Side-chain swaps in a minibinder against a YkvP/CgeB glycosyl transferase-like protein

The target was a spore protein YkvP/CgeB glycosyl transferase-like domain-containing protein from Alphaproteobacteria.

Target sequence: MKFVLFYHAITSCWNNGNAHFLRGVARELAALGHSVVVYEPGDGWSRRNAILDGGTDTLAAARRVVSGVEVRQYDEPLDSMLDHALAGADVVIVHEWNAPSLVTAIARRRAAGGAFTLLFHDTHHRAVTAPDQLSPHLDGFDAVLAFGEILRDIYLKQGWARRAFTWHEAADTALFAPAEQASPTDDVVWIGNWGDDERSAEIAEYLIAPAATLRLSGSVFGVRYPEHAIAALRRCGLLYRGWLPNHAVADAFAAARMTVHIPRGPYANALPGIPTIRMFEALACGIPLISAPWRDDEQMFPDGAYLRVSDRHAMREAMSAVLADRDLAASLRQTGLAAIHARHTCRHRVNELMSMIRAIRGDRSQSAEPALSGAVAP

Starting binder sequence: SKLLKELLEKFFRNYTFKNDKSLRKQIRRFFEEQGIIKEGDDSDKVKKMIEDFAEEAKKYQEENPQDDYD

Predicted structure:
Amino acid sequence: MKFVLFYHAITSCWNNGNAHFLRGVARELAALGHSVVVYEPGDGWSRRNAILDGGTDTLAAARRVVSGVEVRQYDEPLDSMLDHALAGADVVIVHEWNAPSLVTAIARRRAAGGAFTLLFHDTHHRAVTAPDQLSPHLDGFDAVLAFGEILRDIYLKQGWARRAFTWHEAADTALFAPAEQASPTDDVVWIGNWGDDERSAEIAEYLIAPAATLRLSGSVFGVRYPEHAIAALRRCGLLYRGWLPNHAVADAFAAARMTVHIPRGPYANALPGIPTIRMFEALACGIPLISAPWRDDEQMFPDGAYLRVSDRHAMREAMSAVLADRDLAASLRQTGLAAIHARHTCRHRVNELMSMIRAIRGDRSQSAEPALSGAVAP
Amino acid sequence: SKLLKELLEKFFRNYTFKNDKSLRKQIRRFFEEQGIIKEGDDSDKVKKMIEDFAEEAKKYQEENPQDDYD
């Protein structure tokens, strides 16, 4: 099939992990023999800031990861650009992070008789925290792909979508894998943005405080760290290293004995059951993971894949245990790796997506066979 | 306006916001970090500076979505 994807970024990932998942899914679609074209803004904030921090070499690195995928930049979503982009498309996926005018323009073309299957992909908390900023009327969309069951249910309950499916993120296991010979030099690594009011108090509670008490060595990577945040890291002895491009993440995990998971408040509170992409990526690299409070309402991970703690004191005890107990660290590594490879790879998500597309297309062409007992095959 | 655009871009490299209260607190912190305001400045003048920058920040974000996810 021909897939045409509209996302904020694929050649950059300065301030979001959505591009990590997109690259893995796009590569797996191309490996199955599909034609894949991804459109991204040429002047998007992710691309501009990635160039500023790491130069155009980081874009070239991202392109190499998806070399079987066609990537196109656009400046404005003109009618001629959309006519060209949508020509001969079988499936079109529009990510929530796009400008609302683009989302609306594509939806209108589908409603005006476009033959493609049109899917809306939502990986944000905006549906709960700022619904007025979202395009609530997706009448031209055939379905919504929500990154968790609670978000799927919100779309159906609010009447924003006729159909919605749960489609979780995953690890790109081609990039996120254990080092063959790990020799960690740091106690801890944190790879995540500061998060401002969404997460900064939790970073203080679950990273800064225990790191200071234990005198941990470690590195912090991410963007949107104001000067006062950098000063707080320095005071606790952690080294702020700035932006980390995606191709370097696995090496950063291999250089540390453990990492932490600290979700953003709006995601953790409003959308329980949705892990961050960092959780998938860390477990795929086999690094022991200790999480701040987070509800796994969908049972995404088995017991023993990671440790969960409720305050700074529990985090300190868990960090001490991982550093002191080789058998605990090895058990966390193996259980986490097994969980990813069993259920949470980009190939698993492509297989789910293909099943959802078949279900949607089956309904459009003809309903399932009349069921005398009312049974309908999946 | 070149200086204003430069300050807005610097602000958004370090901060995001989701409501007016959060935005104003972050602008005050940003202005202190940049040396634009200090202790002892006229509180009414500082408040107006923050309000004026907040209006420009909202306009900037509307044209340049600055959402964050990790």

Every structure described here, and every gain, loss or lack of change, was estimated by computation rather than measured.

1. When K18R/Y69M was assessed, the binder was predicted to perform like the running best, at this point the starting design. Near the binder's C-terminus, Tyr69 had lain against the target's Asn18, Trp97, Phe147 and Tyr267 and hydrogen-bonded to its Glu169. Methionine gave up that bond but kept a backbone link to the target's Gly17 and rested against His124 and Tyr267, suggesting that a flexible, nonpolar chain could partly replace the ring. In the loop after the binder's first helix, Arg18 only grazed the target's Glu198, which lysine had leaned on. Neither swap was kept.

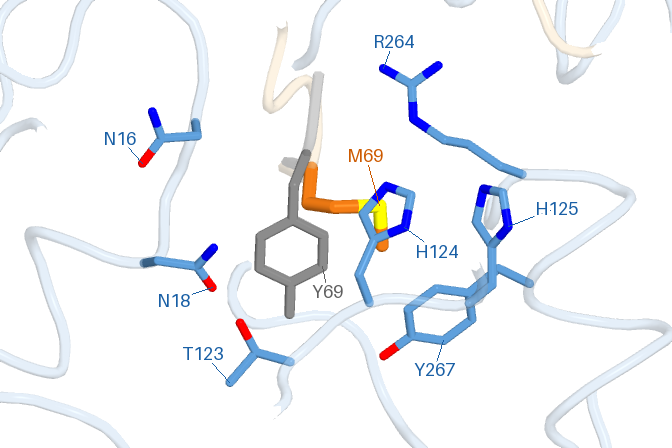
Y69M near the target's Asn18, His124 and Tyr267, with the old side chain in gray, the new one in orange and target residues in blue. In every panel, a dashed line is a polar contact in that particular model; the text goes by what most predictions agree on, which may be fewer bonds.

2. R13M/Q34Y/N64W appeared detrimental to predicted binding, and no reliable placement on the target emerged. Arg13, in the binder's first helix, had formed a salt bridge with the target's Asp53, hydrogen-bonded to Asn49 and lain against Leu52. Methionine offered length without charge or a strong hydrogen-bond donor. The binder's Gln34 and Asn64 had scarcely reached the target, so losing arginine was the likeliest cause, although the added aromatic rings could not be excluded. The starting design remained the running best.

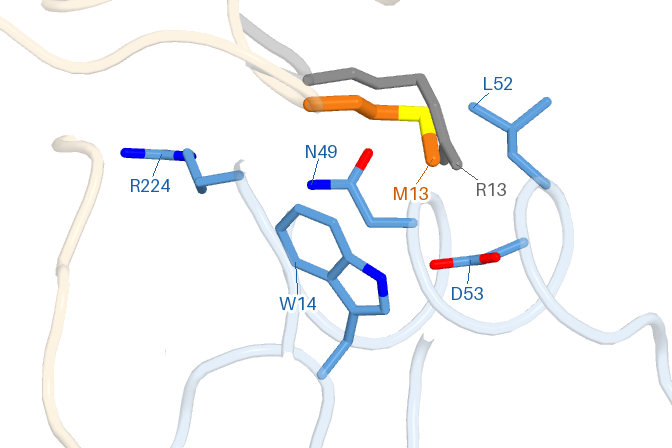
R13M beside the target's Asn49, Leu52 and Asp53.

3. What F12R/D67Y/D70L did to binding, in the prediction, was weaken it, again leaving no dependable model of the complex. In the binder's tail, Asp67 had paired with the target's Arg126, and Asp70 with Arg199 and Arg264. Tyrosine and leucine removed negative charge from this basic region, while Arg12 put positive charge where the binder's backbone had bonded to the target's Arg224. Any of these could have been unfavorable, and all were discarded.

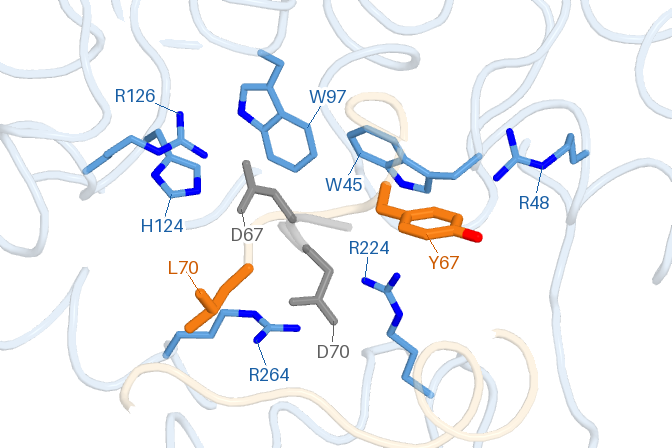
D70L and D67Y, with the variant laid onto the earlier design's pose, near the target's Trp97, Arg126 and Arg264.

4. The R29H/N64E variant's predicted engagement with the target likely remained steady. In the binder's second helix, Arg29 had hydrogen-bonded to the target's His228, which the shorter histidine only brushed. In the tail, Glu64 formed a salt bridge with the target's Arg48, which asparagine had hardly reached. The gain may have offset the loss, or neither contact may have mattered much. The running best was unchanged.

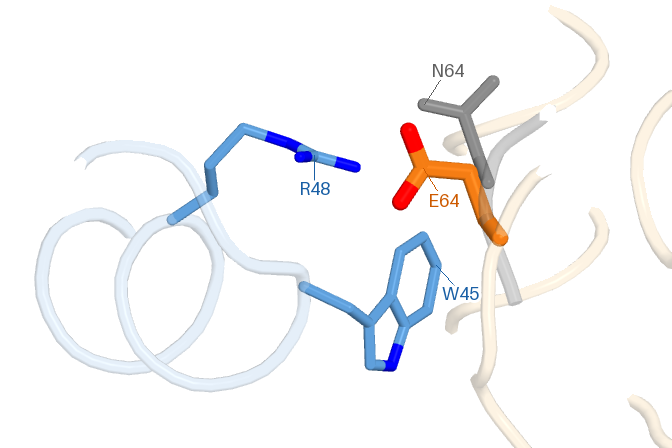
N64E beside the target's Trp45 and Arg48.

5. Assessed alone, R13E was predicted to underperform the running best by a wide margin, and the binder could not be placed with confidence. The swap set a carboxylate where arginine had paired with the target's Asp53, presumably turning attraction into repulsion. Together with round 2, this pointed to the binder's Arg13 as an anchor, and arginine was retained.

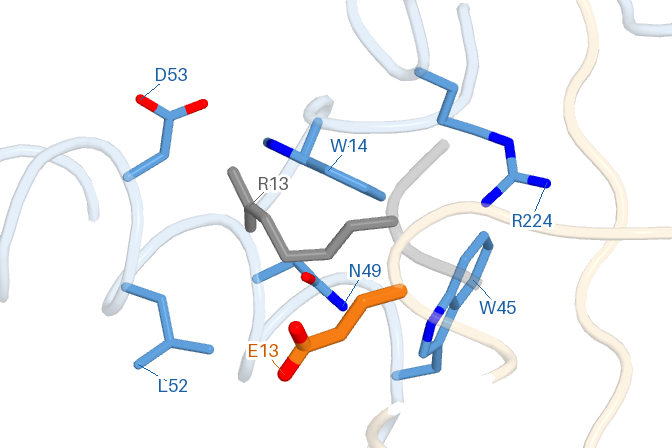
R13E beside the target's Asn49, Leu52 and Asp53.

6. T16S appeared beneficial to predicted binding. In the loop after the binder's first helix, Thr16 had bonded to the target's Asp196 through its backbone and rested against Arg224. Serine lost that packing but kept the backbone bond and added a side-chain hydrogen bond to Asp196, perhaps because the hydroxyl turned more freely without a neighboring methyl group. The binder's Tyr60 and Asn64 also met the target's Trp45, while its Asp67 lost the salt bridge to Arg126. This variant became the running best.

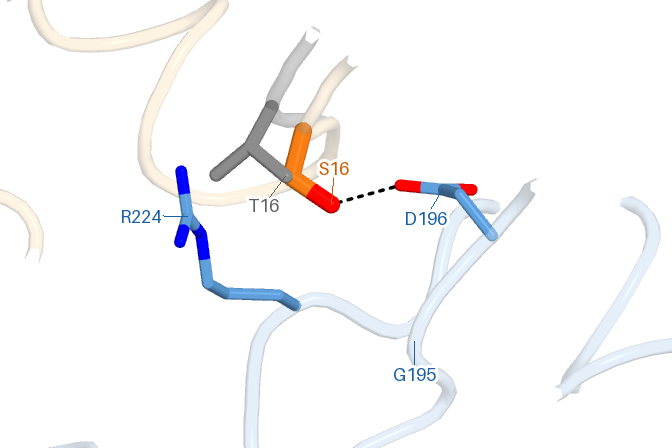
T16S among the target's Gly195, Asp196 and Arg224.

7. What F12W/Q26R did to modelled binding was weaken it. Trp12 preserved phenylalanine's backbone bond to the target's Arg224 and added packing against Trp14, Trp45 and Arg224. In the second helix, Arg26 formed a salt bridge with the target's Asp197, which glutamine had only skirted. However, the binder's Ser16 lost its new bond to Asp196, and its Glu9 lost a salt bridge to the target's Arg48. The larger side chains may have displaced more useful contacts, and both were dropped.

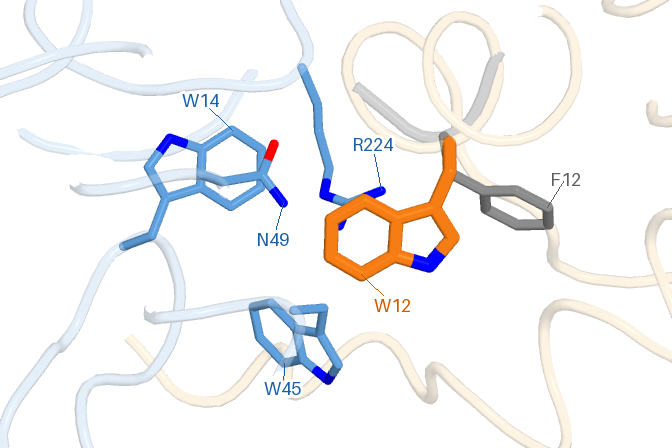
F12W among the target's Trp14, Trp45 and Arg224.

8. The N14D/Q66I variant's computed engagement with the target likely intensified. At the end of the binder's first helix, Asp14 settled against the target's Pro226, with which asparagine had by then been only in glancing contact. In the tail, Ile66 gave up glutamine's hydrogen bond to the target's Arg224 but stayed against Trp45, whose indole ring plausibly suited a nonpolar partner. The binder's Gln26 also gained a hydrogen bond to the target's Asp196. This round could not divide the credit, and both swaps entered the running best.

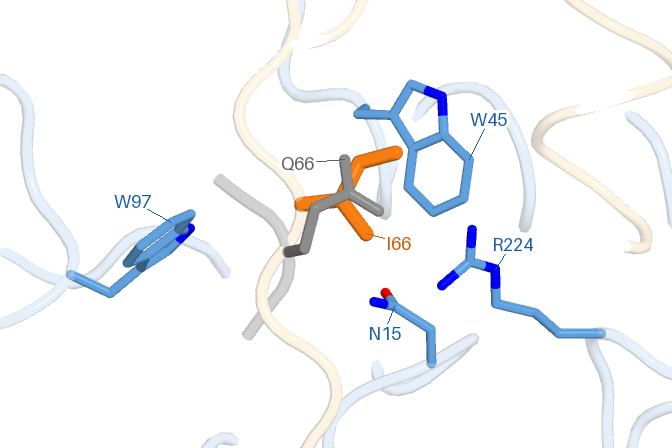
Q66I near the target's Trp45, Trp97 and Arg224.

9. With F12H assessed on its own, the binder was predicted to underperform the running best. Histidine kept the backbone bond to the target's Arg224 and added contact with Trp45. Its neighbors shifted, however: the binder's Arg13 left the target's Leu52, and its Asp14 left Pro226. These losses may have outweighed the new contact in this sequence, and the swap was not taken forward from this round.

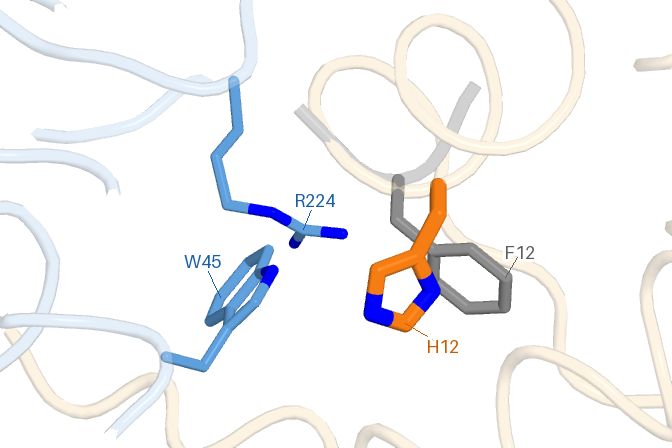
F12H beside the target's Trp45 and Arg224.

10. F12H/K18S/I66Q appeared strongly detrimental to predicted binding. His12 again met the target's Trp45, but this time lost the backbone bond to Arg224. Ser18 hydrogen-bonded to the target's Asp197, where lysine had simply packed, and Gln66 returned a polar side chain to Trp45. The binder's Asp14 also slipped off the target's Pro226, and its Gln26 released Asp196. Several parts of the interface seemed to loosen together, so no single swap could be blamed, and the running best stood.

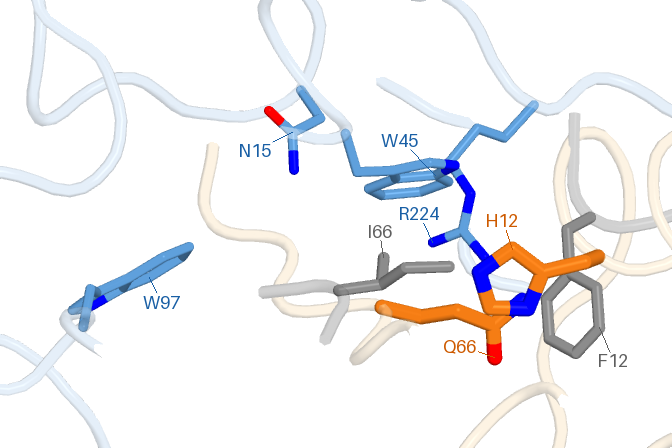
I66Q and F12H near the target's Trp45, Trp97 and Arg224.

11. What Y69L did to predicted binding was weaken it severely. Leucine retained the backbone link to the target's Gly17 and touched Trp97, Thr123 and Tyr267, but lost tyrosine's packing on Asn18 and Phe147 and its hydrogen bond to Glu169. Methionine had also lacked that bond in round 1 without an evident penalty, albeit in a different sequence and with a second swap. Shape therefore may have mattered, with branched leucine fitting the site less well than a flat ring or a flexible chain. Tyr69 was retained.

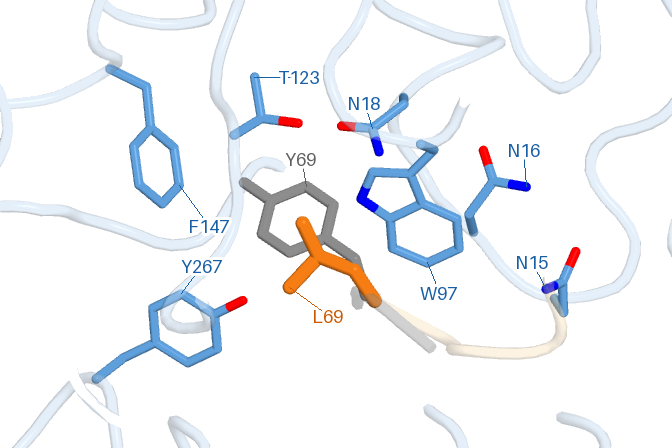
Y69L among the target's Asn18, Trp97, Phe147 and Tyr267.

12. The F12H/D14T/K18S variant's modelled engagement with the target likely intensified. His12 touched the target's Trp45 while keeping its backbone bond to Arg224, and the binder's Arg13 also reached Trp45. Thr14 held the contact with Pro226 that aspartate had lost in both earlier His12 variants, possibly because its methyl group suited the proline ring. Ser18 replaced lysine's simple packing on the target's Asp197 with backbone and side-chain hydrogen bonds. Since histidine alone had been unfavorable, the gain presumably came from the other swaps or from the combination. All three joined the running best.

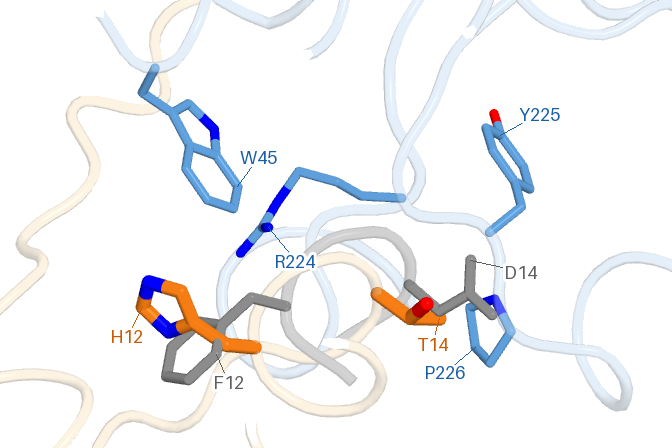
D14T and F12H beside the target's Trp45, Arg224 and Pro226.

13. On assessment of I66Q alone, the binder was predicted to underperform the running best. Glutamine still lay against the target's Trp45, but farther away the binder's Ser18 lost part of its hold on Asp197 and its Gln26 lost the bond to Asp196. The local contacts did not explain these distant changes. The single swap nevertheless isolated a preference for isoleucine, consistent with rounds 8 and 10 and with a nonpolar side chain suiting tryptophan. Ile66 stayed.

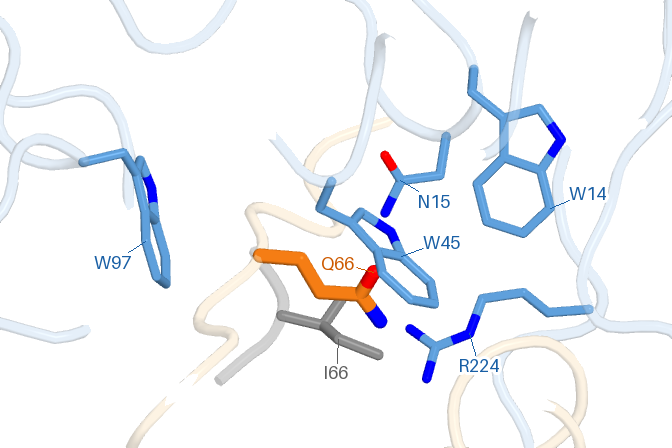
I66Q near the target's Trp45, Trp97 and Arg224.

14. E9V/I66Q appeared detrimental to computed binding. At position 9 of the binder's first helix, neither glutamate nor valine held a persistent contact with the target. Gln66 left the target's Trp45 and only skimmed Trp97 and Arg224, while the binder's Arg13 lost Trp45 and both it and Tyr15 lost backbone bonds to Arg224. Given round 13, the loss of isoleucine could have accounted for the decline, leaving valine's effect unresolved. Neither swap was adopted.

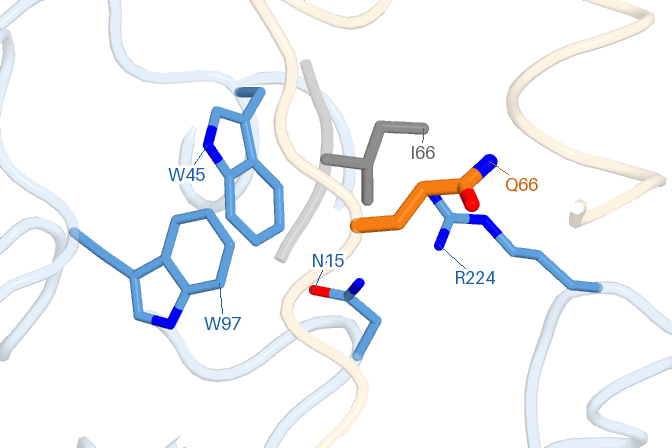
I66Q shown with the target's Asn15, Trp45, Trp97 and Arg224.

The best design overall came from round 12 and differed from the start by F12H/N14T/T16S/K18S/Q66I. It was predicted to bind far better than the starting design, with a confidently modelled interface.

Final binder sequence: SKLLKELLEKFHRTYSFSNDKSLRKQIRRFFEEQGIIKEGDDSDKVKKMIEDFAEEAKKYQEENPIDDYD

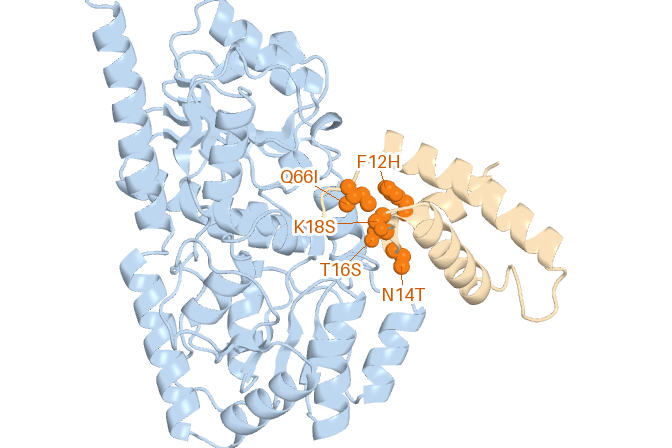
The whole final complex, with the target in pale blue, the binder in pale orange and the side chains that differ from the start as orange spheres.

Taken together, the predictions favored a binder that held this target through its first helix, the following loop and its tail. The helix needed arginine at position 13 facing the target's Asp53 and Asn49, with the neighboring backbone bonded to Arg224. In the loop, small hydroxyl side chains suited the target's Asp196 and Asp197: serine at 16 was supported on its own, whereas serine at 18 succeeded only together with histidine at 12 and threonine at 14, the latter against the target's Pro226. In the tail, the predictions favored isoleucine at 66 against the target's Trp45 and tyrosine at 69 beside Phe147, Glu169 and Tyr267, where methionine seemed tolerable. Aspartate at 70 complemented the target's Arg199 and Arg264, although it was never tested alone.

The predictions argued against an acid at binder position 13, leucine at 69, glutamine at 66, and histidine at 12 without its accompanying swaps. Less certainly, because other swaps came with them, they disfavored methionine at 13, removal of the aspartates at 67 and 70, and the bulky pairing of Trp12 with Arg26.